User: The site on this conjugal transfer protein from Bacillota is mostly loop, with lysines and arginines crowded among cysteines and a few glutamates. How does an antibody Fv accommodate both those charges and the long hydrocarbon stems that carry them?

Target: MQKAANFCVDENGWIHCPECKCRTRTKIKRETVIKFFPIFCPKCKYECLIDVENMNIKLSVEPDIMS

Starting Fv: VH: QVQLVQSGAEVKKPGSSVKVSCKASGYTYSDALYNWVRQAPGQGLEYLGIISIYKGNTNYNEKFKGRVTITADKSTSTAYMELSSLRSEDTAVYYCARGSDDSNDPDDVFIVWGQGTMVTVSS VL: DVVMTQSPLSLPVTLGQPASISCRSSQSLTDENGNTDLYWFQQRPGQSPRRLIYQASTRDSGVPDRFSGSGSGTDFTLKISRVEAEDVGVYYCMQDLTRQDTFGQGTKLEIK

Here is the predicted structure of the unmutated complex.
């Protein structure tokens, strides 16, 4: 299980929803690099923006605005 | 086999609130997702919202956002739907539904249904 | 919101004959991975709804094989190859692609 902002990726590369554990319909690979990607849980309807790199998933942070 | 038993019929006045319960039996209470749907007399089905028991995530039909609140009590295996500011057009049978106990399966939804709860809103 | 439109709204059929119910969505129900988020439900008189078909064409366990679903994109069909008395009721399609699940208006199947 990959550790990143309560997201898990299963052995087949599917992202699982942090709110209900349901397998989402989004699959990633080791080579996947994405910024500001909308993830959607088809079961509980949770959604957010994520960044993915090296099988690590985290919630997106705007690059031009520092909090 | 999981079964869903809903609370009994309610007669309410306009402007009041109703809270319908949906109790699961024959199933260990974890990671369940409950959907709420209603059906006005002689009419079709209308989605109200969902709760995921795992962390309490909810999603509501935008038409009812602000009037509908869905909650759950893990200790009693019971989900609740509360509709406030009732109007005559809220008269309907209210149903709960859930999956058959596979939280990882995105298609495991609307498998088991409660018997329905008639809510009548009249002056 | 995705609008689901069923036709016909009333479907009288002769016992033993085929029946066909159409459902059309206002946008494609095919997701990024080719899944089709379309369901069919049956509601017999006085009963709660029962799921018949998911993913447009996959029958649930215990649903007789005379029920079949087909279609993709925006056009879907539920077929009953040989209508039986127990099939009387209202049939609904539902989309689950968006945050706002929506149902068709229903098709009332009756034996004439």
């Amino acid at each position: 299980m990959q550790k990143a902002a309560n997201f898990c990726v299963d052995e087949n590369g599917w992202i699982h929803c942090p709110e209900c554990k349901c397998r989402t319909r989004t699959k990633i690979k080791r080579e996947t690099v994405i910024k500001f990607f909308p993830i959607f849980c088809p079961k509980c309807k949770y959604e957010c923006l994520i960044d993915v790199e090296n099988m690590n998933i985290k919630l997106s942070v705007e690059p031009d605005i520092m909090s | 086999q999981v079964q869903l038993v809903q609370s009994g019929a309610e007669v309410k006045k306009p402007g009041s609130s109703v809270k319908v319960s949906c109790k699961a039996s024959g199933y260990t209470y974890s990671d369940a997702l409950y959907n709420w749907v209603r059906q006005a007399p002689g009419q079709g089905l209308e989605y109200l919202g969902i709760i995921s028991i795992y962390k309490g995530n909810t999603n509501y039909n935008e038409k009812f956002k602000g009037r509908v609140t869905i909650t759950a009590d893990k200790s009693t295996s019971t989900a609740y739907m509360e509709l406030s500011s009732l109007r005559s057009e809220d008269t309907a049978v209210y149903y709960c539904a859930r999956g058959s106990d596979d939280s990882n399966d995105p298609d495991d939804v609307f498998i088991v249904w409660g018997q329905g709860t008639m809510v009548t809103v009249s002056s | 919101d995705v609008v689901m439109t069923q036709s016909p709204l009333s479907l009288p059929v002769t016992l033993g004959q085929p029946a066909s119910i159409s459902c059309r969505s206002s946008q494609s129900l095919t997701d990024e991975n080719g899944n089709t988020d379309l369901y069919w439900f049956q509601q017999r008189p006085g009963q709660s709804p029962r799921r018949l078909i998911y993913q447009a064409s996959t029958r649930d366990s215990g649903v007789p094989d005379r029920f079949s679903g087909s279609g993709s994109g925006t056009d879907f069909t539920l077929k009953i190859s040989r209508v039986e008395a127990e099939d009387v009721g209202v049939y609904y399609c539902m989309q689950d692609l968006t945050r706002q699940d929506t149902f068709g208006q229903g098709t009332k199947l009756e034996i004439k």

Advisor: Comparing variants offers clues, though every structure and outcome here comes from computation rather than measurement. I label antibody residues heavy or light and number each chain sequentially. Each design builds on, and is compared with, the best so far: the working design.

User: How does predicted binding shift, if at all, with heavy D31N+S103D+N104D?

Advisor: It doesn't shift appreciably. In CDR-H1, heavy Asn31 trades packing and a salt bridge with target Lys21 for a hydrogen bond to the backbone of target Cys20. In CDR-H3, heavy Asp103 only grazes the target, as serine does, and heavy Asp104 keeps a backbone-to-backbone bond with target Arg23, which needs no particular side chain.

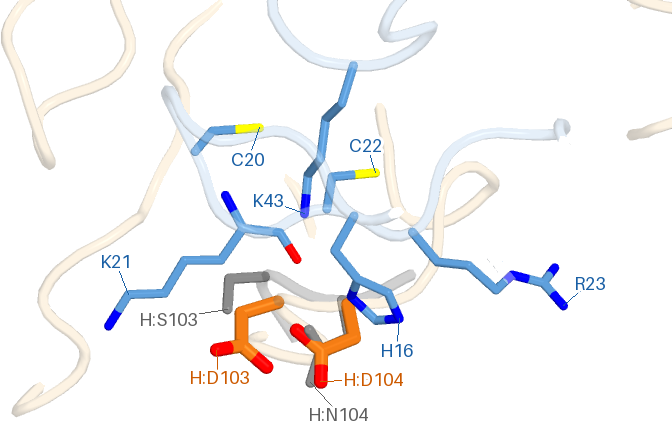
Heavy S103D+N104D is shown with target His16, Cys20, Lys21, Cys22, Arg23 and Lys43, with old side chains gray, new ones orange and target residues blue. Only one of the repeated predictions is pictured each time, with dashes for its possible hydrogen bonds; some don't hold up in repeat predictions, and the text doesn't count them.

User: Does heavy D102Y compromise binding?

Advisor: No, it is predicted to match the working design. This CDR-H3 position loses its backbone hydrogen bond to target Lys43, but heavy Ser103 picks one up, which may compensate.

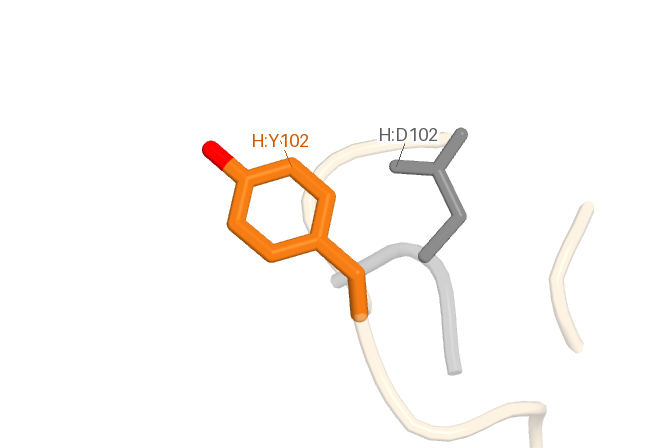
Heavy D102Y is shown with no target residue near enough to draw.

User: Is heavy D31N alone expected to enhance or reduce affinity?

Advisor: It is expected to do neither. Again, a bond to the backbone of target Cys20 replaces the salt bridge with target Lys21, suggesting that this charge pair is dispensable.

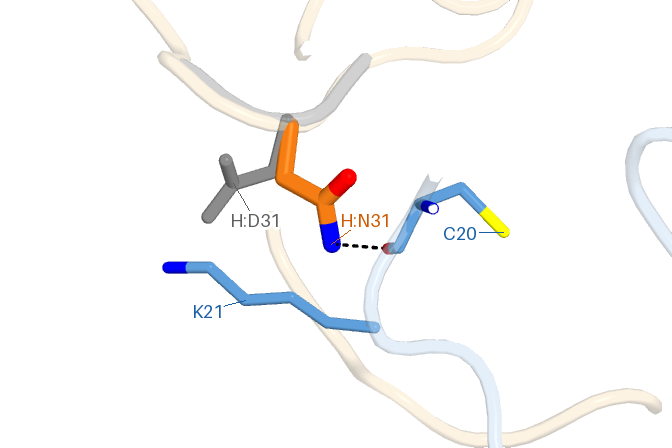
Heavy D31N is shown beside target Cys20 and Lys21.

User: Is binding lost with light D37S?

Advisor: No, a gain is predicted, and this becomes the working design. In CDR-L1, light Asp37 forms a salt bridge with target Arg25, whereas serine offers it a hydrogen bond. Heavy Asp107 already pairs with that arginine, so a small neutral partner may avoid crowding negative charges together.

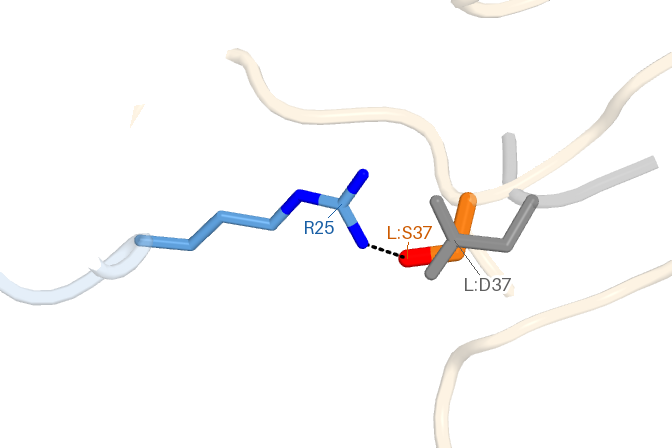
Light D37S is shown beside target Arg25.

User: After light N35D, does the antibody bind more or less avidly?

Advisor: Apparently neither; modelled binding looks unchanged. Light Asn35 in CDR-L1 rests against target Arg25 and bonds to its backbone, while aspartate forms salt bridges with target Arg23 and Arg25. These may only repay the lost contacts and the cost of stripping water from a charge.

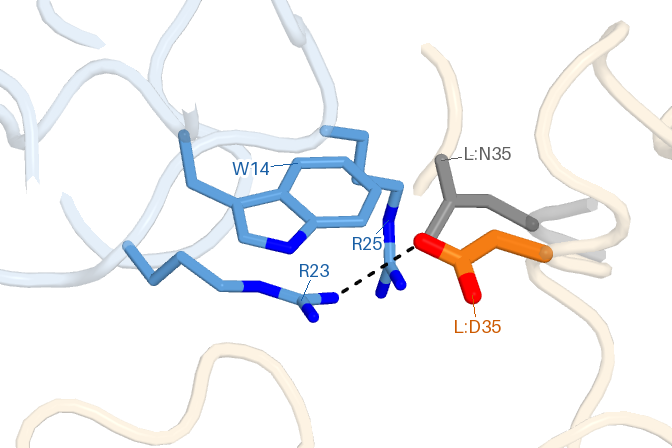
Light N35D is shown with target Trp14, Arg23 and Arg25.

User: Would you expect heavy V109Q to destabilise the complex?

Advisor: No, predicted stability stays about the same. Valine and glutamine both lie against target Lys43 from this CDR-H3 position, so glutamine's methylenes probably provide a similar surface.

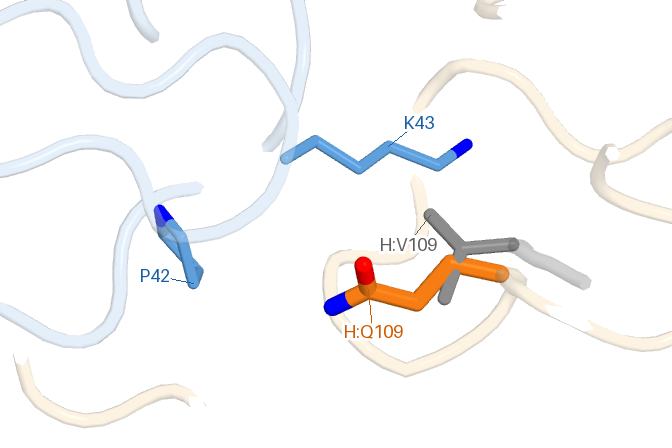
Heavy V109Q is shown with target Pro42 and Lys43.

User: Can you tell me how binding shifts with heavy V109T?

Advisor: It holds level in the prediction. Threonine resembles valine in shape but is more polar, and it loses steady contact with target Lys43. Heavy Leu33 meanwhile gains contact with target Cys20, so the valine's contribution seems small or replaceable.

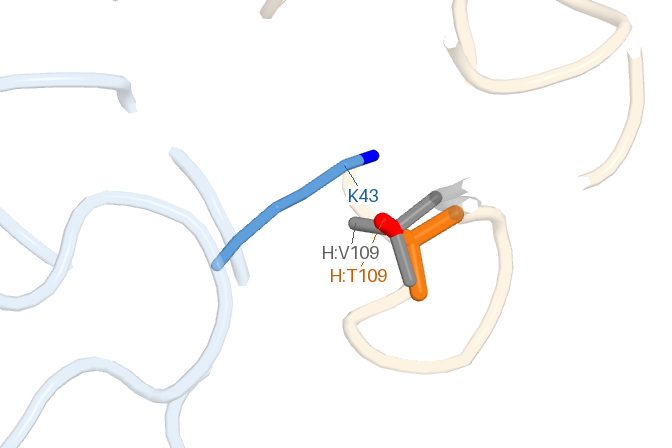
Heavy V109T is shown beside target Lys43.

User: Does light L97Y compromise binding relative to the working design?

Advisor: Yes, it compromises predicted binding. Leucine and tyrosine at this CDR-L3 position both merely brush target Phe40, and heavy Ile50 even gains contact with target Lys45. The contacts don't explain the decline.

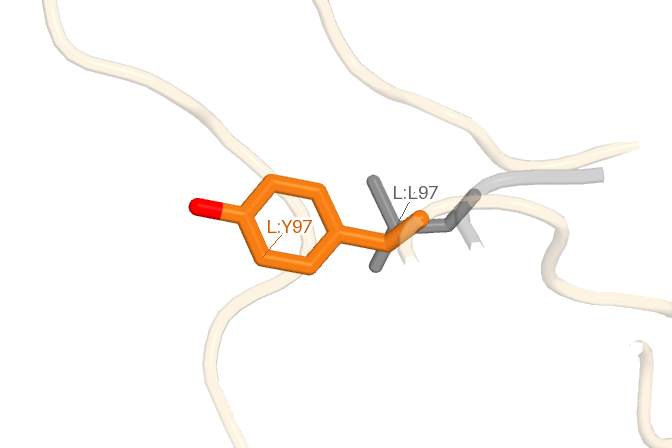
Light L97Y is shown with no target residue within drawing range.

User: Is heavy N57E expected to be affinity-enhancing or affinity-reducing?

Advisor: Neither is expected. Heavy Asn57 in CDR-H2 bonds to the backbone of target Cys44; glutamate instead puts a like charge near target Glu19. Heavy Tyr54 and Lys55 also lose contacts, while heavy Ile50 gains one with target Lys45. The exchange looks unfavourable, so the contacts don't readily explain the tie.

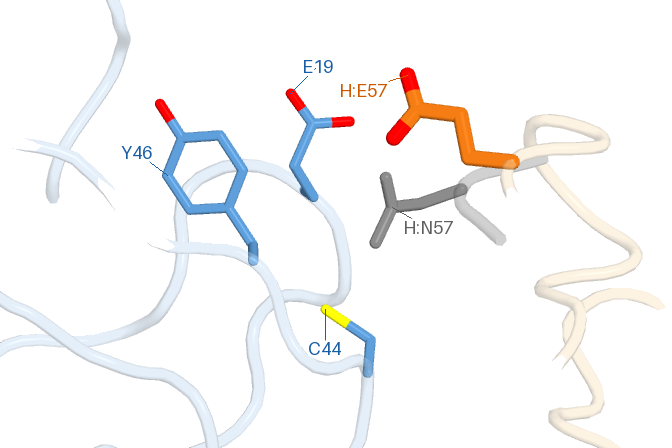
Heavy N57E is shown with target Glu19, Cys44 and Tyr46.

User: Is binding lost with light L97W?

Advisor: Yes, computed binding declines. Tryptophan, like leucine, scarcely reaches target Phe40. Since tyrosine also fares worse, aromatic bulk here may disturb the antibody's own loop packing.

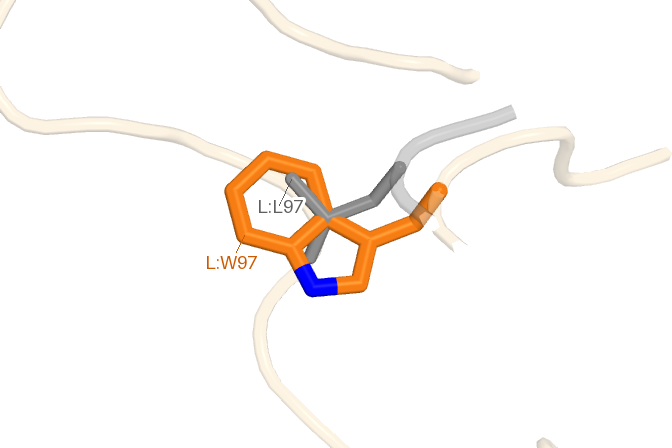
Light L97W is shown with no target residue close enough to include.

User: With light N33W, is binding more or less avid?

Advisor: It looks unchanged in the model. Light Asn33 in CDR-L1 touches target Trp14 and bonds to the backbone of target Arg25. Tryptophan keeps the first contact and trades the bond for packing against target Lys27, apparently an even exchange.

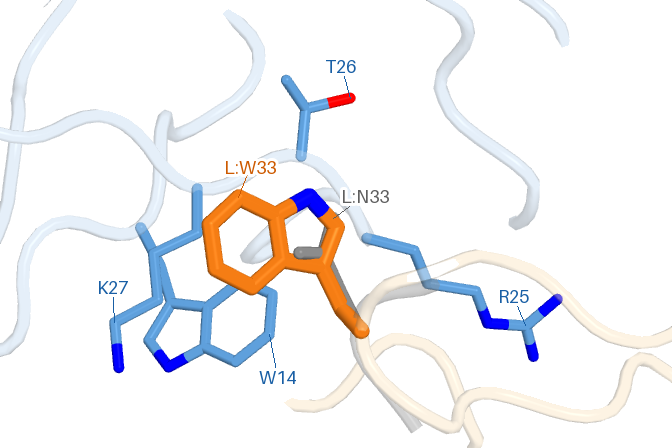
Light N33W is shown with target Trp14, Arg25, Thr26 and Lys27.

User: Would heavy S52V destabilise the complex?

Advisor: No, stability is expected to stay similar. Heavy Ser52 in CDR-H2 skims target Glu19, Cys20 and Cys44, and valine skims only the last. Nearby, heavy Tyr54 loses some packing and heavy Asn57 moves its hydrogen bond from target Cys44 to Glu19, suggesting that this loop has comparable alternative arrangements.

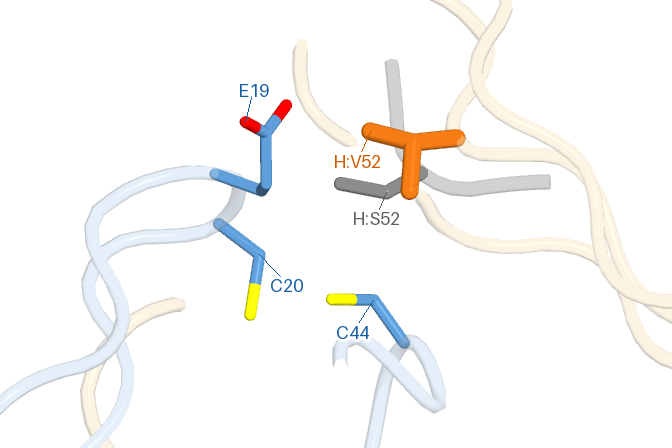
Heavy S52V is shown with target Glu19, Cys20 and Cys44.

User: How does binding shift, if at all, with heavy K55Y + light N35W + light S37D?

Advisor: It shifts far downward in the prediction. In the working design, heavy Lys55 in CDR-H2 bonds to the backbone of target Pro18 and lies against target Glu19, while light Asn35 and Ser37 hold target Arg25. The variant cannot be placed reliably on the target, so its contacts are unknown. The added rings may crowd the interface, but no single mutation can be blamed.

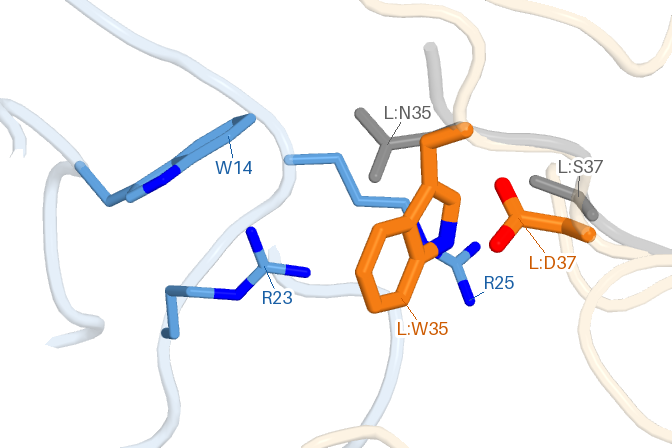
Light N35W+S37D is overlaid on the working design's pose, with target Trp14, Arg23 and Arg25.

User: Does heavy I53T + heavy F110Y + light Q100T compromise binding?

Advisor: No, it's a predicted improvement, and all three join the working design. These positions, in CDR-H2, CDR-H3 and CDR-L3 respectively, make no lasting target contact before or after, and heavy Asn57 loses its bond to target Cys44. Contacts don't account for the gain. Better loop support is possible, but the credit belongs to the set.

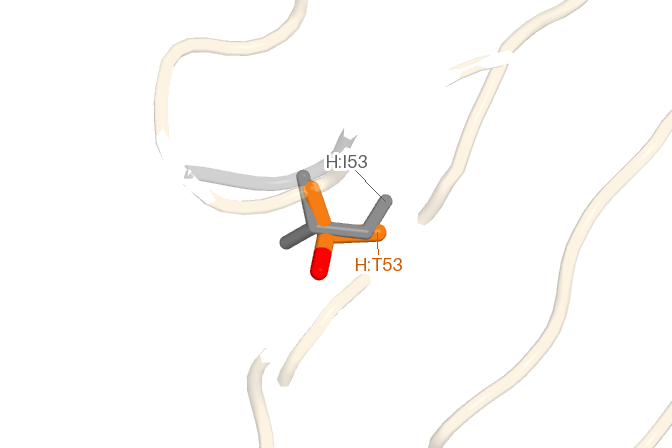
Heavy I53T is shown with no target residue near enough to appear.

User: Is heavy S103Y expected to enhance or reduce affinity?

Advisor: It is expected to enhance it, and the mutation is carried forward. Heavy Ser103 in CDR-H3 bonds through its backbone to target Lys43. Tyrosine instead lies against target Lys21 and Cys22 and takes over from heavy Asn104 in pairing with the backbone of target Arg23, while heavy Asp102 picks up target Lys43. The ring plausibly covers the lysine stem and cysteine in a way that serine and the earlier aspartate cannot.

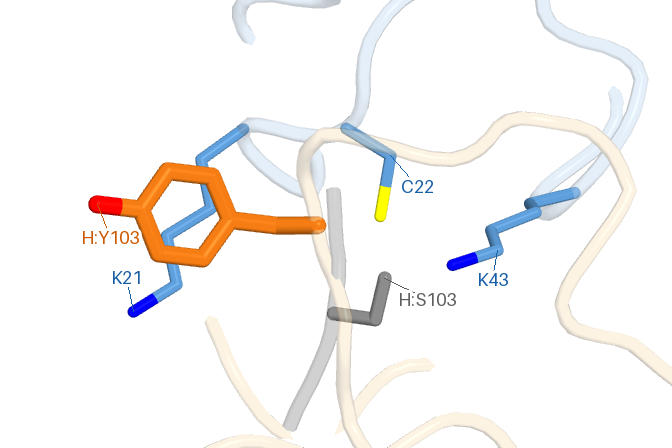
Heavy S103Y is shown with target Lys21, Cys22 and Lys43.

User: Which design ranks best overall?

Advisor: The one carrying heavy I53T+S103Y+F110Y and light D37S+Q100T. Its predicted binding is far better than the start's, with moderate confidence in the modelled interface.

Its sequence: VH: QVQLVQSGAEVKKPGSSVKVSCKASGYTYSDALYNWVRQAPGQGLEYLGIISTYKGNTNYNEKFKGRVTITADKSTSTAYMELSSLRSEDTAVYYCARGSDDYNDPDDVYIVWGQGTMVTVSS VL: DVVMTQSPLSLPVTLGQPASISCRSSQSLTDENGNTSLYWFQQRPGQSPRRLIYQASTRDSGVPDRFSGSGSGTDFTLKISRVEAEDVGVYYCMQDLTRTDTFGQGTKLEIK

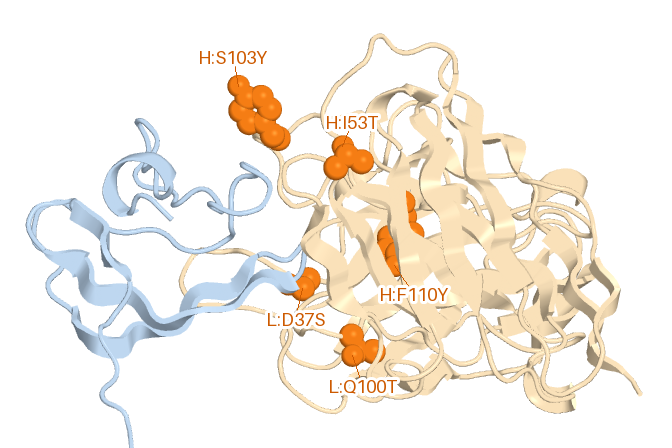
The whole complex is shown with the target pale blue, the antibody pale orange and side chains that differ from the start as orange spheres.

User: What does this target want from a binder?

Advisor: The predictions favor selective charge pairing backed by packing and neutral hydrogen bonds. Target Arg25 takes the carboxylates of heavy Asp107 and light Asp96, along with neutral polar groups from light Asn33, Asn35, Ser37 and Tyr39. Heavy Asp108 pairs with target Lys43, light Asp101 with target Lys45, and light Arg99 with target Glu47. Around the cysteines and lysine stems, the model places aliphatic heavy Leu33 and Ile50 and aromatic heavy Tyr54 and Tyr103, though many of these positions are never varied.

The clearest preferences are serine over aspartate at light 37 and tyrosine over serine at heavy 103, with heavy Thr53, heavy Tyr110 and light Thr100 favored as a group. Extra acids bring no predicted gain where tried, despite the basic site. The predictions argue against aromatics at light 97, and against combining heavy K55Y with light N35W+S37D.